An arginine sat on a strand near the very end of the target chain, far in sequence from the helix, strands and loops that made up the rest of the binding site. The target was a cupin from Neomicrococcus, and the binder was a helical minibinder of 83 residues.

Target sequence: MTKQSQEQVDRYIALMERQTSEGPTKHAVHELVRDGQLSQLLVYLAEGGQLSDHPKPPAAALQVLRGTITVAWTGENGVAQQEEIATGDLFVLPNAVHNVSPLGGAACFLLTRVVA

Starting binder: SWEELEEYARSYPAYLEVADNEEEAKESNLYGMLFSLEYVGIDPKEVAKRLSKEEFIELMDDPEKAVEKFKELKEEIEKEKNQ

Modelled complex:
Amino acid sequence: MTKQSQEQVDRYIALMERQTSEGPTKHAVHELVRDGQLSQLLVYLAEGGQLSDHPKPPAAALQVLRGTITVAWTGENGVAQQEEIATGDLFVLPNAVHNVSPLGGAACFLLTRVVA
Amino acid sequence: SWEELEEYARSYPAYLEVADNEEEAKESNLYGMLFSLEYVGIDPKEVAKRLSKEEFIELMDDPEKAVEKFKELKEEIEKEKNQ
Repeated sequence: MTKQSQEQVDRYIALMERQTSEGPTKHAVHELVRDGQLSQLLVYLAEGGQLSDHPKPPAAALQVLRGTITVAWTGENGVAQQEEIATGDLFVLPNAVHNVSPLGGAACFLLTRVVA
Repeated sequence: SWEELEEYARSYPAYLEVADNEEEAKESNLYGMLFSLEYVGIDPKEVAKRLSKEEFIELMDDPEKAVEKFKELKEEIEKEKNQ
């Protein structure tokens, strides 16, 4: 498995920024790591973008690399929940259907998940 | 680098897993792939002249074949500059 340098990650982010600026979506995804069931996705959200409601995969956590995101879901008691995750922060995704939006501008995060 | 271009192409299935609209994600990935050609010294406009949208989509299903095709195109483009 080849090392992914910060310089390479920055190039992918710049590419995804351009992709979301000129293409039909305000989100883009690039898989940085696939090692068996371990998957790490680089996710870029342009201002106004969103990853819509998703069921939780078996295990997933994220770390914000640039900007800030909001993760929103419905709690066990039926009450709306959200968390703001700033650059550098880690967050384990809730065991619930959730969505992810950028807050105050474009954002990028690393999603680590277990896949089938 | 060519490795980076291939790695970008290999990400396409992962994007489809998380996208709400597969057709939009597919088209979005064409833009990303096209722009990534600059990282290997290829002018995206020259590639757009030589490949149809359908051909480009077909290449995204096979990253190793895509890299081989883009290497061929790069040589063709450079030869035309020298004529």

Every structure and effect described here was computed, and none was confirmed by experiment.

That arginine, target R113, formed a salt bridge with E17 on the binder's first helix, which also lay against the target's helix and its strand from H27 to E31. The binder's second helix met the target's helix and the loop around target P24. The starting binder was the first running best.

Round 1 combined the swaps E17Q, F35R and E38I, and this binder was predicted to bind far less avidly than the running best. Binder E17 and E38 had paired with target R113 and R18, while F35 had rested against target R18, Q19 and E22. The variant had no reliable placement. Removing those negative charges and adding a positive one probably suited the target's arginines poorly, though no single swap could be blamed.

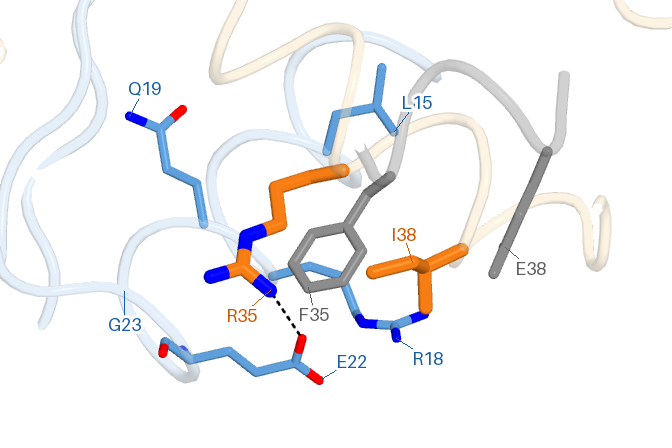
F35R and E38I are shown near target R18, Q19 and E22, with old side chains in gray, new ones in orange and target residues in blue. The close-ups each come from a single predicted structure, whose polar contacts are dashed; the text goes by what most predictions agree on, which may be fewer bonds.

Round 2 made E38R alone, and recognition of the target was predicted to deteriorate. The glutamate had formed a salt bridge with target R18, so an arginine here probably turned attraction into repulsion. The variant's position was too uncertain to confirm this.

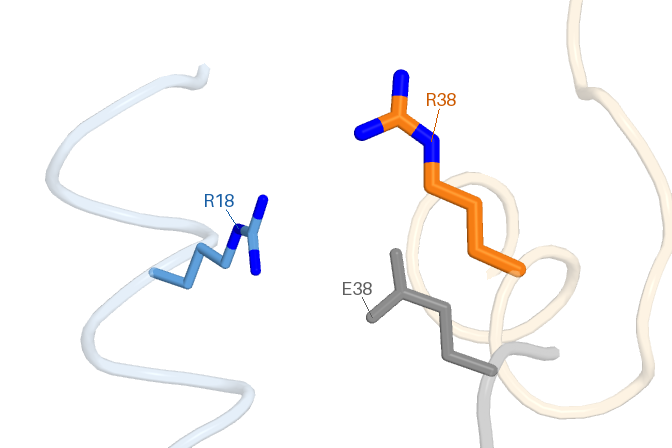
E38R is shown beside target R18.

In round 3, E17R, F35Y and E38D together seemed to diminish predicted affinity greatly, and no dependable binding mode emerged. The swaps reversed the charge facing target R113, added a hydroxyl to the ring against the target's helix and shortened the acid reaching target R18. Any of these could have contributed.

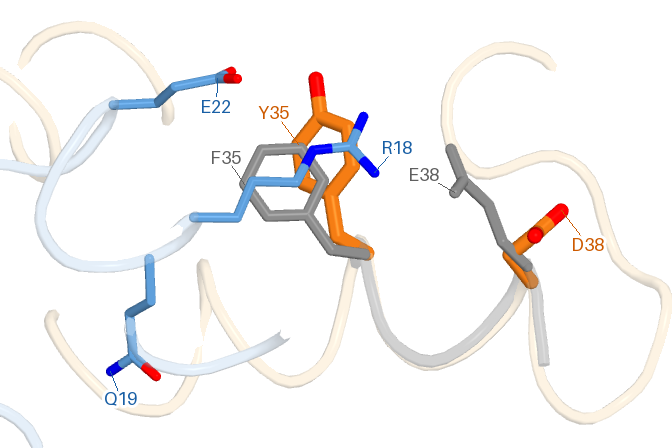
F35Y and E38D are overlaid on the earlier pose, near target R18, Q19 and E22.

In round 4, the binder with F56K was predicted to bind far more avidly and became the running best. Position 56 lay in the binder's fourth helix, where neither side chain made lasting contact with the target. Contacts therefore did not explain the gain, although an indirect effect on the binder's fold was possible.

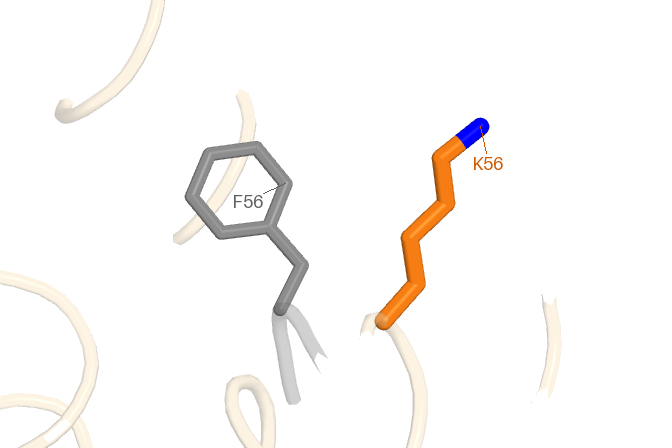
F56K is shown with the old binder laid onto the new pose and no target residue near enough to draw.

With Y15R in round 5, recognition was expected to deteriorate. The tyrosine had hydrogen-bonded to target T25 and H27 and lain along target H27, A28 and V29. Arginine reached only target V29, bonding to its backbone, and binder S28 lost its hold on target T25. A flat ring with a polar tip apparently fitted this strand better than a flexible cation.

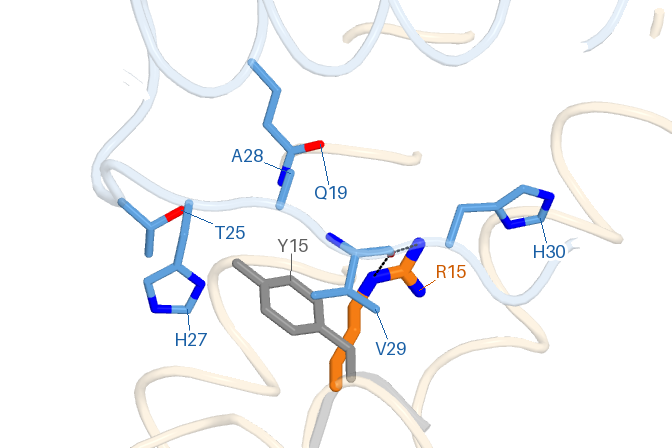
Y15R is shown with target T25, H27, A28 and V29.

In round 6, A14Q, Y31K and F35I seemed to diminish modelled affinity sharply, and the variant could not be placed with confidence. Binder A14 had touched target E31, while Y31 and F35 had covered target R18, Q19 and E22 to P24. Losing the broad aromatic faces or crowding position 14 might have been responsible.

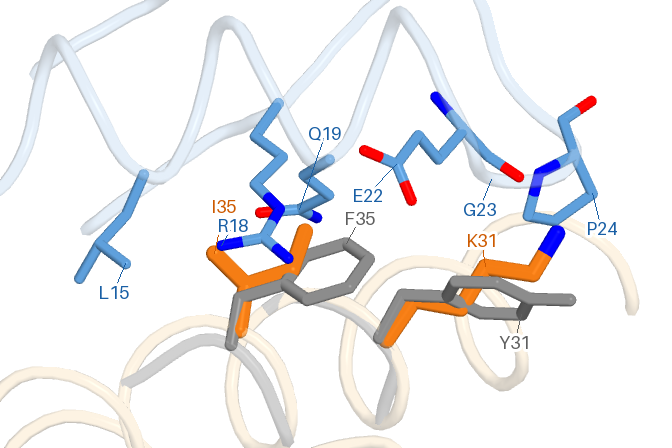
F35I and Y31K are overlaid on the earlier pose, near target R18, Q19, E22 and P24.

In round 7, the binder with E17M was predicted to bind far less avidly than the running best. Uncharged methionine could not replace the salt bridge to target R113, and the binder's placement became uncertain. With glutamine and arginine also appearing in poorer variants, this lone swap suggested that the negative charge mattered.

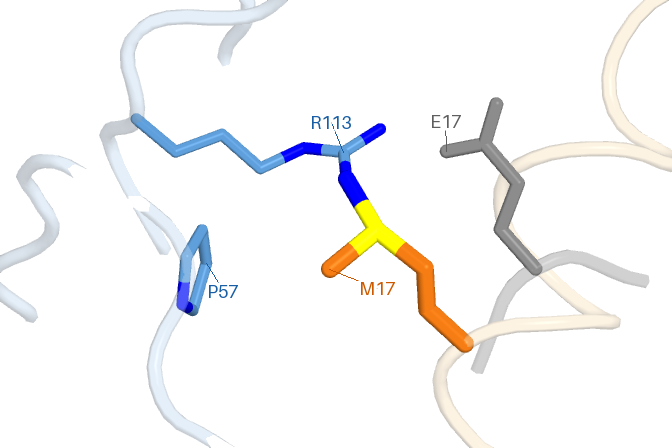
E17M is shown with target P57 and R113.

Round 8 introduced G32N, and recognition was predicted to deteriorate greatly. Glycine had only grazed target Q19, whereas asparagine pressed against it, as binder Y31 now did too. The extra contact may have amounted to crowding around a glutamine that already hydrogen-bonded to binder Y8 and S28.

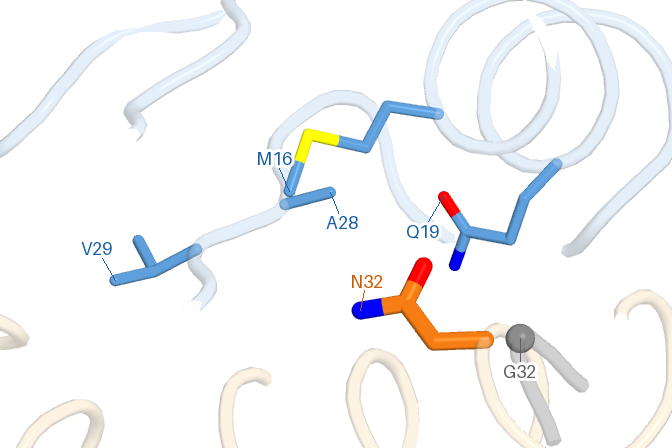
G32N is shown with target M16, Q19, A28 and V29.

In round 9, Y8Q seemed to diminish predicted affinity severely. Tyrosine had lain against target L15 and H30 and hydrogen-bonded to target Q19. Glutamine bonded instead to target H30 and the backbone of target V29, and neighbouring contacts shifted. The new hydrogen bonds apparently could not make up for a ring that spanned the target's helix and strand.

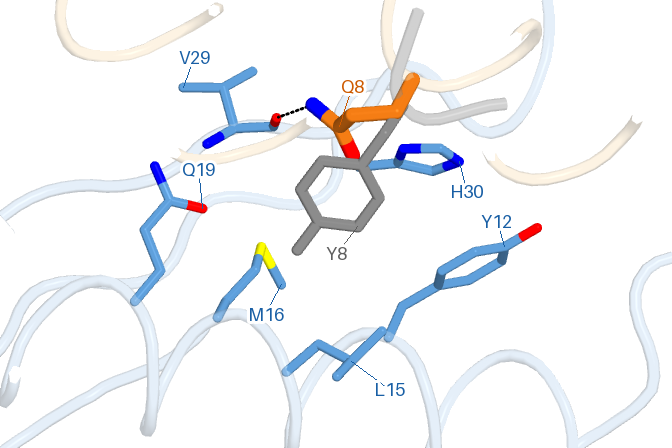
Y8Q is shown with target L15, Q19, V29 and H30.

In round 10, the binder with E27M was expected to bind far less avidly than the running best. Both side chains rested on target P24 and nothing changed elsewhere at the interface, so the contacts left this loss unexplained.

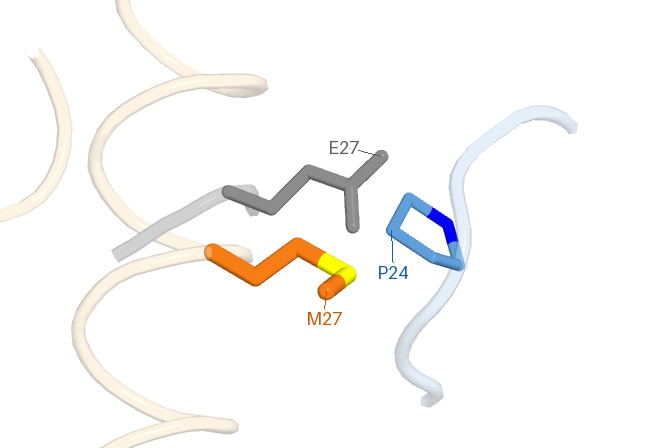
E27M is shown beside target P24.

With D20E in round 11, recognition was predicted to improve, and the swap joined F56K in the running best. This binder loop residue kept its charge and its hydrogen bond to target S52, though it no longer packed against that serine. Farther off, binder E4 gained contact with target L15. The longer side chain may have let the binder settle more comfortably.

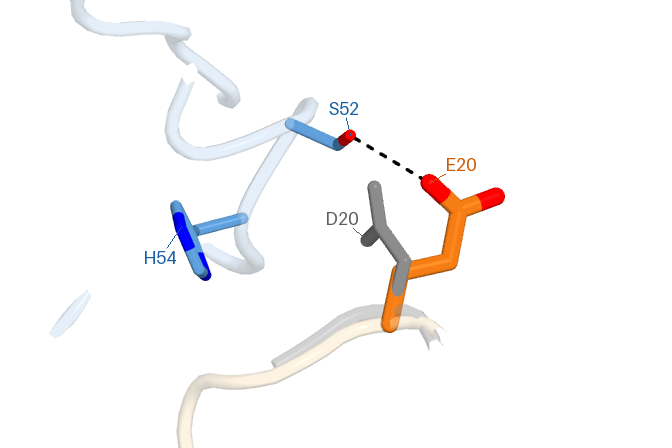
D20E is shown with target S52 and H54.

In round 12, E4D seemed to diminish computed affinity greatly. Early in the binder's first helix, glutamate had formed a salt bridge with target R11, hydrogen-bonded to target Q8 and touched target Y12 and L15. Aspartate merely brushed target Q8 and Y12. It carried the same charge but, being a methylene shorter, probably lacked the reach.

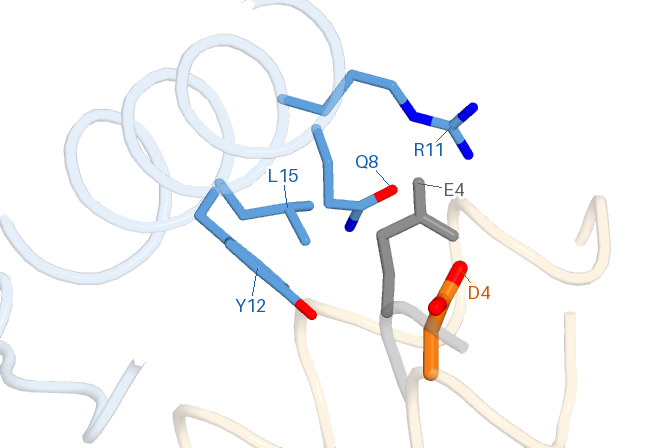
E4D is shown with target Q8, R11, Y12 and L15.

In round 13, the binder with S28N was predicted to bind far less avidly than the running best. Asparagine kept serine's hydrogen bonds to target Q19 and T25 and also reached the backbone of target H27, but it left target P24. Binder E4 and E7 also lost packing against the target's helix, suggesting that the larger residue shifted the fit.

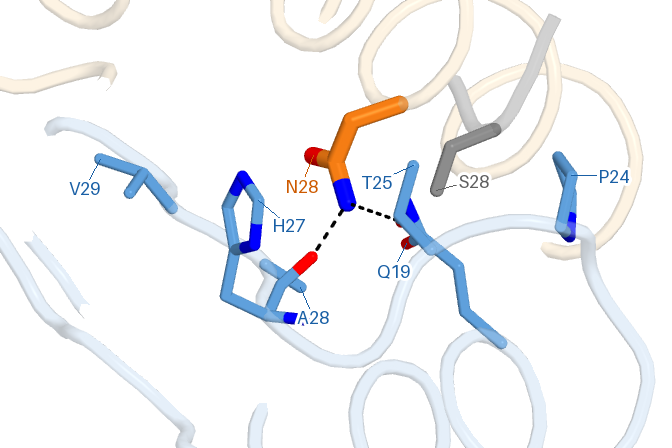
S28N is shown with target Q19, P24, T25 and H27.

Round 14 made A14N, and recognition was expected to deteriorate sharply. Alanine had simply sat against target E31, whereas asparagine hydrogen-bonded to target E31 and R113. Meanwhile binder E4 lost its contacts with target Q8, Y12 and L15. Here too, a local gain seemed to be paid for at the start of the binder's first helix.

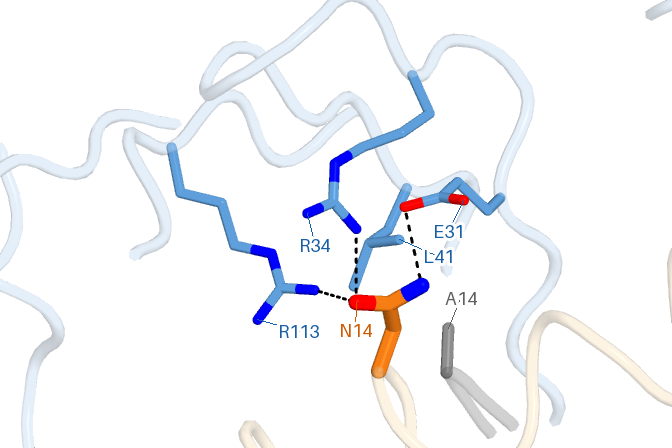
A14N is shown with target E31, R34, L41 and R113.

In round 15, E7N, V18F and S28N together seemed to diminish predicted affinity greatly. Binder V18 had touched target V29, and phenylalanine extended this to target L41, L51 and H54. However, binder N7 lost target Y12 and scarcely reached target H30, while binder N28 again left target P24. Since S28N had been very costly alone, the other swaps could not be judged.

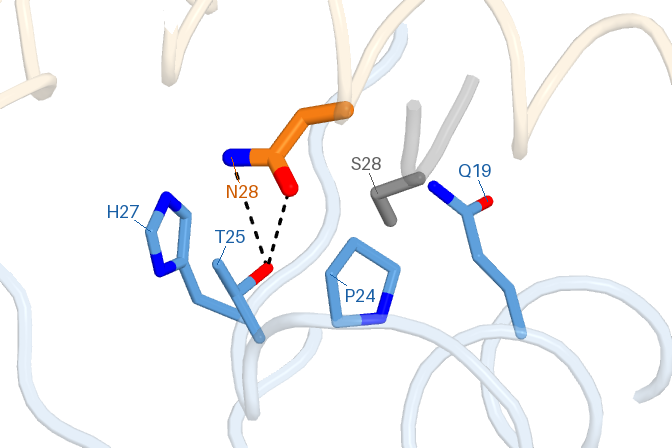
S28N is shown with target Q19, P24, T25 and H27.

In round 16, the binder with E7I, V18M and E24Y was predicted to bind more avidly, and all three swaps entered the running best. Isoleucine kept position 7 against target Y12 and H30, methionine reached beyond target V29 to L41 and L51, and tyrosine settled on target P24, which glutamate had only skimmed. Binder E3 also engaged target Y12, although some contacts were lost, including that of binder Y8 with target L15. Better nonpolar coverage was a plausible cause, but no swap was isolated.

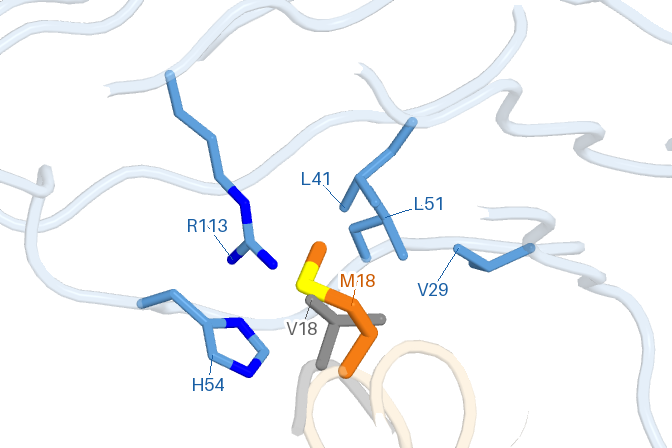
V18M is shown with target V29, L41, L51 and H54.

With M18K in round 17, recognition was predicted to deteriorate severely, and no trustworthy placement remained. Methionine had occupied the hydrophobic patch of target V29, L41 and L51. Lysine had similar reach, but burying its charge there, near target R113, was probably unfavorable.

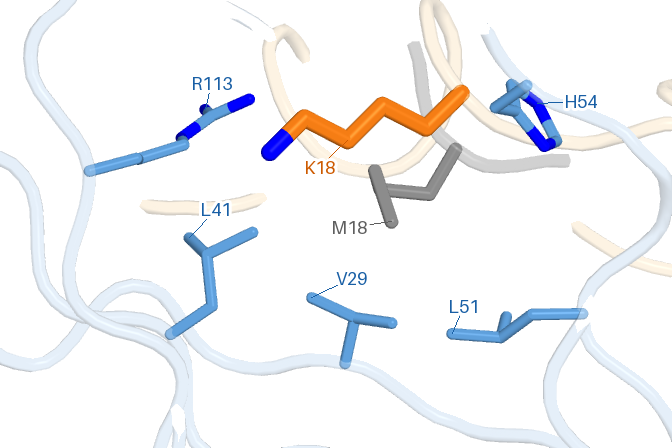
M18K is overlaid on the earlier pose, near target V29, L41, L51 and R113.

In round 18, Y24N seemed to leave predicted affinity about intact, and the running best kept its tyrosine. Asparagine also rested on target P24, so this position in the binder's second helix apparently did not need an aromatic ring.

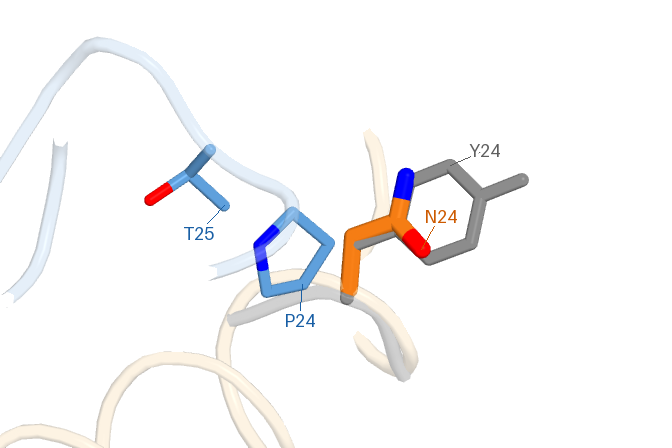
Y24N is shown with target P24 and T25.

The best design overall came from round 16 and carried E7I, V18M, D20E, E24Y and F56K. It was predicted to bind far more avidly than the starting binder, with a confidently modelled interface.

Final binder: SWEELEIYARSYPAYLEMAENEEYAKESNLYGMLFSLEYVGIDPKEVAKRLSKEEKIELMDDPEKAVEKFKELKEEIEKEKNQ

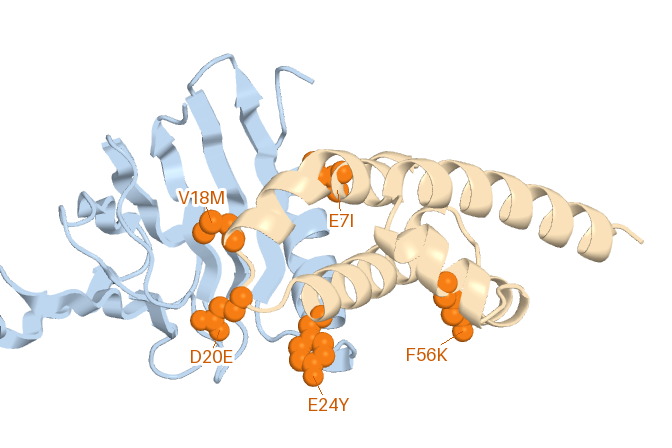
The final complex is shown with the target in pale blue, the binder in pale orange and the side chains that differ from the start as orange spheres.

Taken together, the predictions favored glutamates at binder positions 4, 17 and 38, facing target R11, R113 and R18, and another at position 20 by target S52. They favored tyrosines at binder positions 8 and 15 along the target's strand, and an uncharged, hydrophobic residue such as methionine at 18 against target V29, L41 and L51. Binder I7, Y31 and F35 also carried the interface, though they were changed only in combinations. Position 24 accepted tyrosine or asparagine, while binder E27 and K56 were preferred for reasons the contacts did not reveal.

The predictions also favored keeping binder A14, S28 and G32 small, since asparagine fared much worse at each despite making new contacts. They argued against shortening the acid at position 4, removing the charge at 17, replacing the rings at 8 and 15 with flexible polar side chains, and placing positive charge opposite the target's arginines or in its hydrophobic patch.